Shaping a nanobody interface against a YdaT domain protein

An arginine on a helix of the target, a bacterial toxin YdaT domain-containing protein, pairs with acidic side chains from both CDR1 and CDR3 of the starting nanobody. The site also includes a loop rich in aspartate.

Target sequence: MKINEIKLLAIELEEWAMKDGRKGGWKKIVPLITAHHYGDLLDSLADIVDPSEYARCLHNNTQIIQRAFRNDTPNYRGQAAALAPAIRAAMDAELAGQHDLHNLVAIANRECIEATSAVLTGKPVQVIRKETAEAIQALADLIPGVSIQFKHISPHAV

Starting nanobody: QVQLVESGGGLVQAGGSLRLSCAVSGRVDDDWVFGWFRQAPGKEREFVAGINWSGDRKYVADSAKGRFTISRDNAKNSVYLQMDSLKPEDTALYYCAASENLSRKRMLKPESYDYWGQGTQVTVSS

The predicted pose of the binder on its target:
Amino acid sequence: MKINEIKLLAIELEEWAMKDGRKGGWKKIVPLITAHHYGDLLDSLADIVDPSEYARCLHNNTQIIQRAFRNDTPNYRGQAAALAPAIRAAMDAELAGQHDLHNLVAIANRECIEATSAVLTGKPVQVIRKETAEAIQALADLIPGVSIQFKHISPHAV
Amino acid sequence: QVQLVESGGGLVQAGGSLRLSCAVSGRVDDDWVFGWFRQAPGKEREFVAGINWSGDRKYVADSAKGRFTISRDNAKNSVYLQMDSLKPEDTALYYCAASENLSRKRMLKPESYDYWGQGTQVTVSS
């Protein structure tokens, strides 16, 4: 992969990370990139159930990706070239609006971690309900033709 | 621009203990990874243990699990390998290595590390 191709991808990657103008954009795209990466440069996020371990691995993967594209050395160019197919696959799946299995699974795993983290850190019940509903919806998106409807069972309905 | 100097090797009886030290000079941040590798004569270098500078990511090879402990001391800019219940099979030249952050799979591989010490000899007699 040529140096100018890496630099163009770096610009595109930074724009993708900042798409919504928010600081959390890297947290959303790095799980997608990781799900398309088959080499040894990134730690898998798919098998992590502990929110603290997930956050550590997500941070580490984010740093690996950022350094590979923000530095211009032979080593980092080699890493960027190795990461490029995963970045392109994740971008293409999101931009095309396709229900790419890798992206859907990465989103479902992230939403589940966010829901369990909200419980473990003692968030307000309305936050826990929101995060849990998002996790359930993300899991349902793995199954074609399934719709989810949430029913609130009020304590006062007895 | 990062330099690593190992110390603490020597001759020890089987069942004994040693503590290896790796003095780190130069600029590192919390995501830098440090590994201990060993090489017996005629063998490939093999991973023993790894740690990041913040100390929250640690790994120990199966052959050393329960016997060796990796730690670091930011005040002394050092990484340590505490080796207990030593066996003759642990006889090797032990190296400290460092790189900017690595995945777990890359942490196990000597070729992933950019900086190496000169090594310290550990000899375990039966």

All structures here are computed, and each outcome is judged from the modelled interface rather than measured. Numbering runs sequentially along each chain, not by an antibody scheme. Every replacement is in the nanobody and is made on the parent, meaning the best design so far.

Design 1. Glu100Asp, Leu102Arg and Ser103Thr alter CDR3. Glu100 binds target Arg67 and Tyr76, the Leu102 backbone hydrogen-bonds to target Asn60, and Ser103 to the backbone of target Asp40. It would seem that these replacements leave predicted affinity much lower. No reliable binding geometry emerges, though a shorter acid at 100 might struggle to reach its partners.

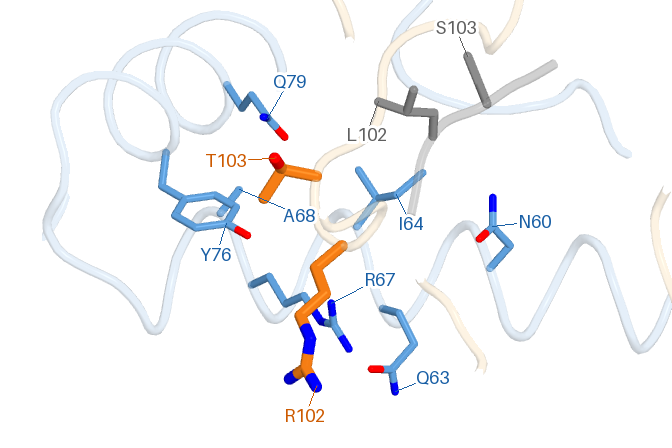
Ser103Thr and Leu102Arg overlaid on the parent's pose, with old side chains gray, new ones orange, and target residues including Asn60, Ile64 and Arg67 blue. The close-ups each come from a single predicted structure, whose polar contacts are dashed; the description keeps to bonds found in a majority of the models.

Design 2. Leu102Thr comes with Arg106Tyr and Asp114Ser. Leu102 bonds to target Asn60, Arg106 rests against target Asp40 and Leu41, and Asp114 grazes target Asn75. My read of the prediction is a large loss in affinity. The nanobody cannot be placed with confidence; removing a positive charge beside the acidic loop may contribute.

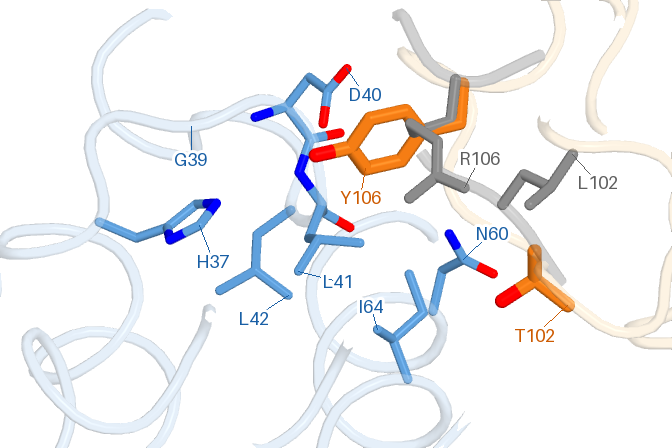
Arg106Tyr and Leu102Thr overlaid on the parent's pose, with target Asp40, Leu41 and Asn60.

Design 3. Asp31Arg, Arg57Met and Ser103Ile replace residues that bond to target His59, Asp43 and Asp40, respectively. Predicted binding is sharply down against the parent. The new contacts are uncertain, but methionine cannot keep the salt bridge to Asp43, and isoleucine lacks serine's hydroxyl.

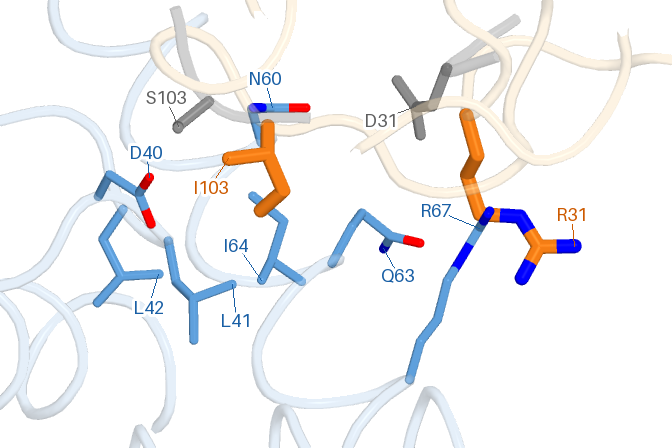
Ser103Ile and Asp31Arg overlaid on the parent's pose, with target Asp40, Leu42 and Arg67.

Design 4. Asp31Asn, Ser103Thr and Asp114Ser revisit contacts with target His59, Asp40 and Asn75, while Arg104Trp replaces the salt-bridge partner of target Glu53. The computed verdict is strongly affinity-reducing. No dependable complex forms in the model, perhaps because tryptophan puts uncharged bulk against an acidic surface.

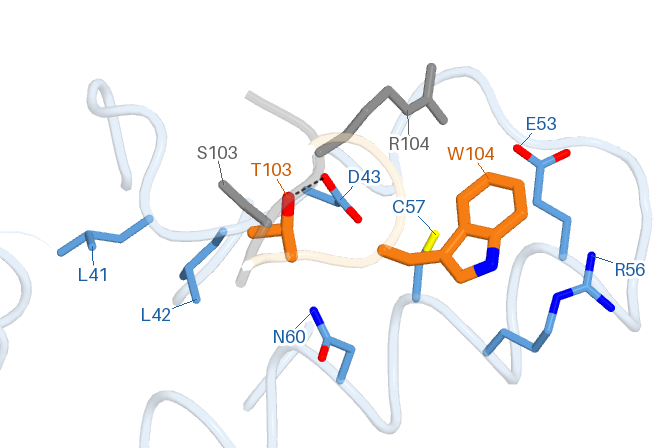
Ser103Thr and Arg104Trp with target Leu42, Asp43 and Glu53.

Design 5. Asn101Asp changes a residue hydrogen-bonded to target Asn60, alongside Ser103Val near target Asp40 and Asp114Tyr near target Asn75. Interaction is expected to be heavily disfavoured, so the starting nanobody remains the parent. Without a trustworthy arrangement, contacts cannot explain the loss.

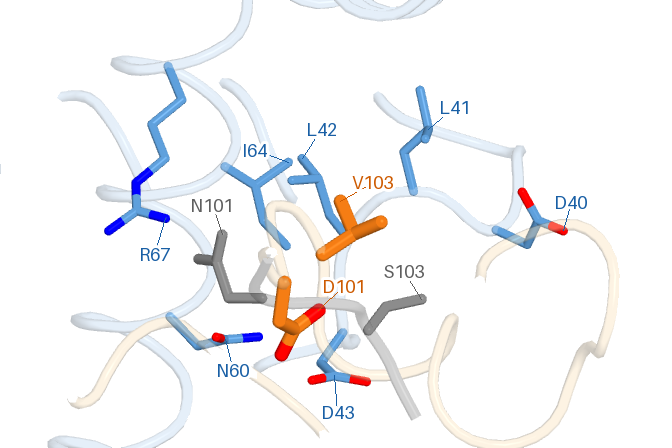
Ser103Val and Asn101Asp overlaid on the parent's pose, with target Asp40, Asp43 and Asn60.

Design 6. Asp31Tyr, Trp32Leu and Asn101Pro arrive together. Asp31 and Asn101 hydrogen-bond to target His59 and Asn60, respectively, while Trp32 has no consistent partner. The modelled interaction benefits greatly. Tyr31 now lies against target His59 and Gln63, Pro101 meets target Gln63 and Arg67, and Leu32 brushes that arginine. Rings may fit this helical face better than small polar groups, and proline may stiffen CDR3, though no replacement is tested alone. All three pass into the new parent.

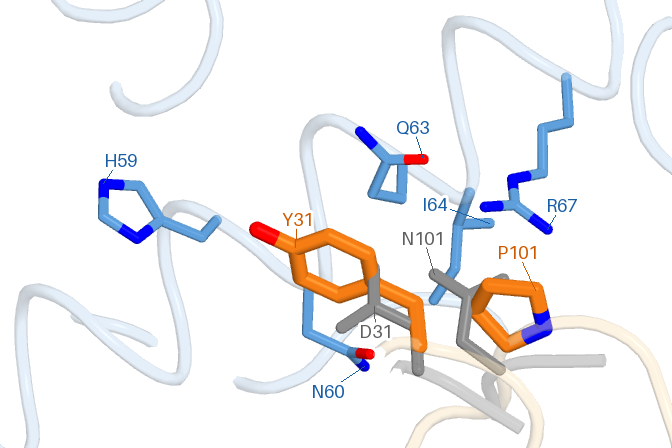
Asn101Pro and Asp31Tyr with target His59, Gln63 and Arg67.

Design 7. Tyr31Asp and Pro101Leu replace the rings beside target Gln63, and Lys105Arg changes a residue touching target Asp40. This appears to leave computed affinity far lower. Asp31 gains a salt bridge to target Arg67, Leu101 touches Gln63, and Arg105 adds a hydrogen bond to the backbone of target Gly39. These polar links apparently cannot make up for the rings' packing.

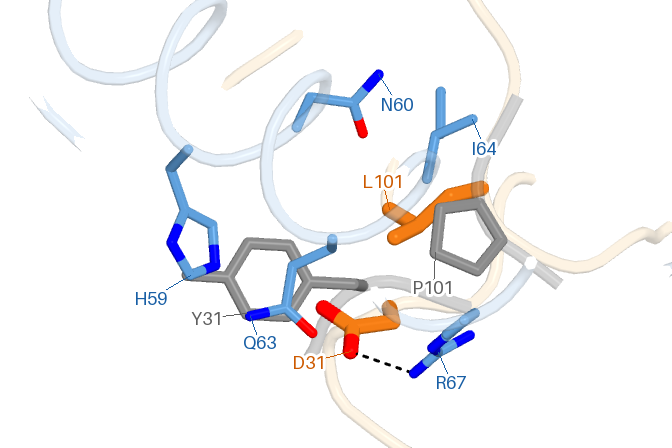
Pro101Leu and Tyr31Asp with target His59, Gln63 and Arg67.

Design 8. Asp29Glu lengthens a salt-bridge partner of target Arg67, while Tyr31Asn and Pro101Gln alter the packing around target Gln63. I read the model as showing a steep loss in affinity. Glu29 has no stable contact, Asn31 shifts to Arg67, and Glu100 stops packing against target Tyr76. Gln101 hydrogen-bonds to target Asn60 and Gln63, seemingly too little compensation.

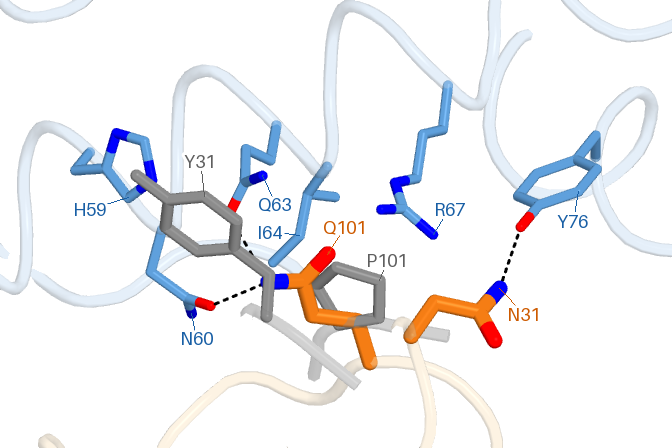
Pro101Gln and Tyr31Asn with target Asn60, Gln63 and Arg67.

Design 9. Tyr31Arg, Glu100Met and Arg104Asn replace the ring on target His59 and the salt-bridge partners of target Arg67 and Glu53. Predicted binding falls far below the parent's. The model finds no convincing placement; lost charge pairs and an added positive charge near Arg67 are plausible causes.

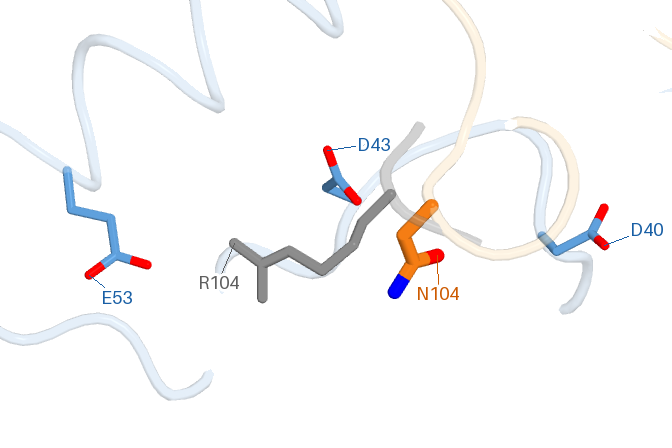
Arg104Asn overlaid on the parent's pose, with target Asp40, Asp43 and Glu53.

Design 10. Tyr31Ile accompanies Arg57His, Ser103Arg and Arg106Gln. Tyr31 contacts target His59 and Gln63, Arg57 pairs with target Asp43, and Ser103 and Arg106 both bond to target Asp40. The set is predicted to be strongly affinity-reducing. Its geometry is unresolved, but salt bridges are probably lost, and arginine may be too large at 103.

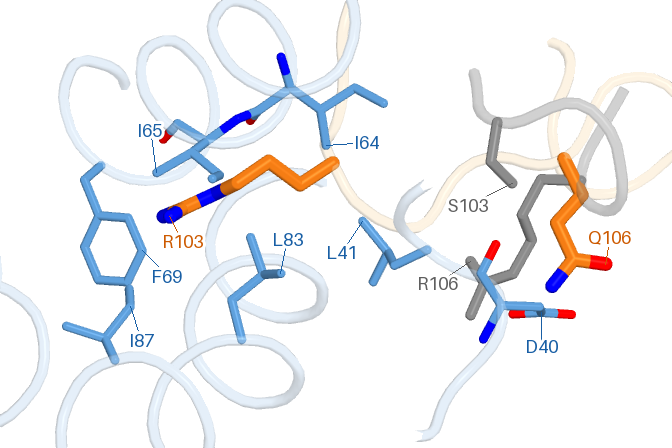
Ser103Arg and Arg106Gln overlaid on the parent's pose, with target Asp40, Leu41 and Ile64.

Design 11. Tyr31Asp changes the contact with target His59 and Gln63, while Ser103Pro and Lys105Pro replace neighbours of target Asp40. Binding is expected to be greatly disfavoured. No clear docking results. Besides the loss of the aromatic ring, prolines here might distort the stretch of CDR3 that follows the acidic loop.

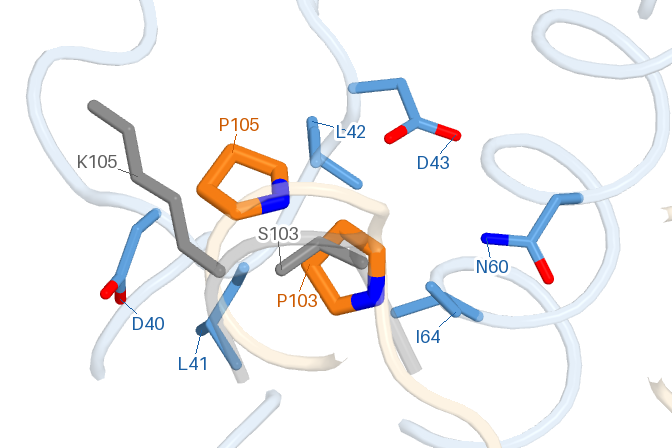
Ser103Pro and Lys105Pro with target Asp40, Leu42 and Asp43.

Design 12. The replacements are Tyr31Phe, Leu32Trp, Lys105Tyr and Leu108Lys. Tyr31 sits on target His59 and Gln63, Leu32 skims target Arg67, Lys105 touches target Asp40, and Leu108 has no regular contact. The predicted interaction benefits. Phe31 and Trp32 keep their predecessors' contacts, suggesting that the hydroxyl at 31 and the leucine at 32 are dispensable. Tyr105 spans target Asp40 and Asp43 and hydrogen-bonds to the backbone of target Ser44, while Lys108 finds no steady partner. The nanobody's Asp56 and Arg57 also gain contacts with target Arg56, and its Arg104 with Asp43. Broader coverage may explain the gain, and all four replacements enter the new parent.

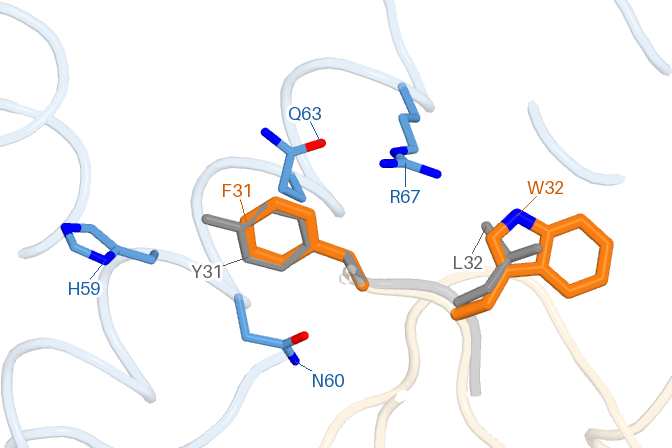
Tyr31Phe and Leu32Trp with target His59, Gln63 and Arg67.

Design 13. Phe31Asp, Pro101Leu and Tyr105Lys exchange rings that meet the target at His59, Arg67 and the acidic loop, respectively. It seems that modelled affinity ends up much lower. Asp31 pairs with Arg67, Leu101 contacts target Asn60, Gln63 and Ile64, and Arg104 regains target Glu53. Lys105, however, reaches only target Asp40, and Ser103 loses touch with target Asp43. Again, added salt bridges appear a poor trade for ring packing.

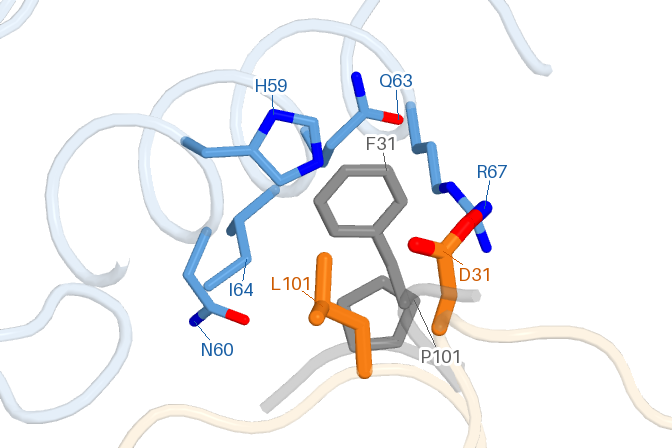
Pro101Leu and Phe31Asp with target Gln63, Ile64 and Arg67.

Design 14. Phe31Asp, Pro101Leu and Tyr105Arg alter those same ring contacts, and Asn52Thr changes a residue with no lasting target partner. My reading is a large predicted loss in affinity. No credible complex is available to explain it, though removing the rings is a likely factor.

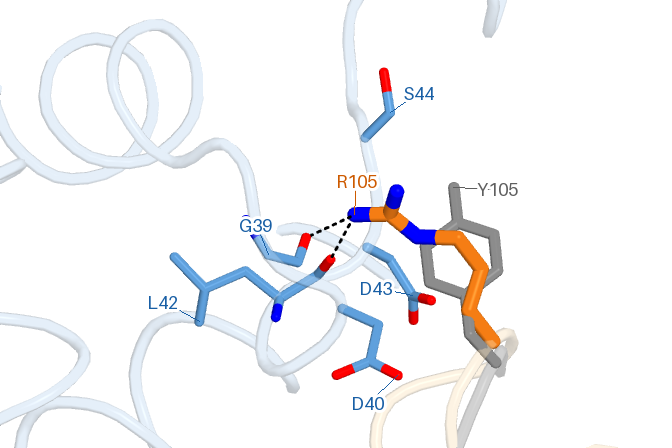
Tyr105Arg with target Asp40, Asp43 and Ser44.

Design 15. Asp56Thr, Glu100Asp and Arg106Gly replace partners of target Arg56, Arg67 and Asp40, respectively. Computed binding is far down on the parent. The placement is uncertain, but glycine cannot keep the salt bridge to Asp40, and the shorter acid may again fall short.

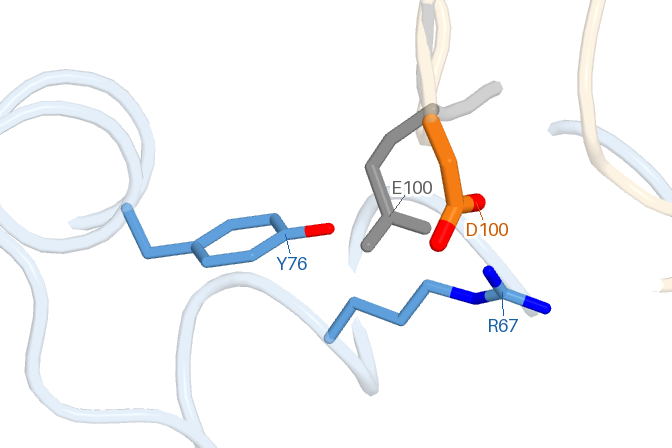
Glu100Asp overlaid on the parent's pose, with target Arg67 and Tyr76.

Design 12 is the best overall, with a confidently modelled interface and predicted binding far better than at the start. Its net replacements are Asp31Phe, Asn101Pro, Lys105Tyr and Leu108Lys.

Final nanobody: QVQLVESGGGLVQAGGSLRLSCAVSGRVDDFWVFGWFRQAPGKEREFVAGINWSGDRKYVADSAKGRFTISRDNAKNSVYLQMDSLKPEDTALYYCAASEPLSRYRMKKPESYDYWGQGTQVTVSS

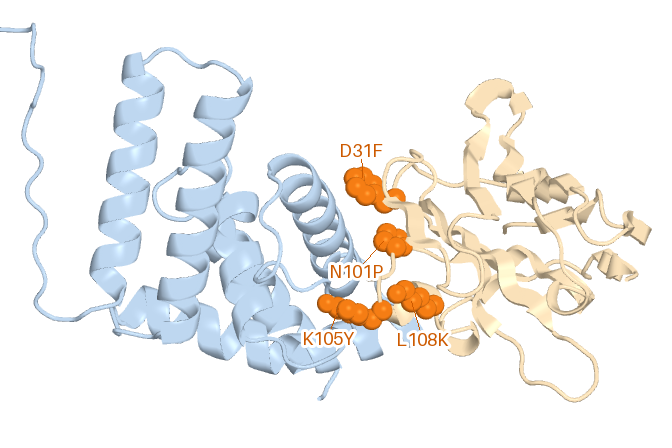
The final complex, with the target pale blue, the nanobody pale orange and side chains that differ from the start as orange spheres.

Against the target's helix, the predictions favour an aromatic ring at nanobody position 31, covering His59 and Gln63, together with proline at 101. They also favour keeping the nanobody's Asp29 and Glu100 paired with target Arg67. Along the target's acidic loop, the preferred binder offers positive charges at 57, 104, 106 and 109, a small serine at 103 and tyrosine at 105.

The predictions argue against charged or small polar residues at 31, leucine or glutamine at 101, changing the length of the acids at 29 and 100, enlarging Ser103, and removing the arginines that face the loop. Because every design combines several replacements, these preferences are firmer as a pattern than for any single position.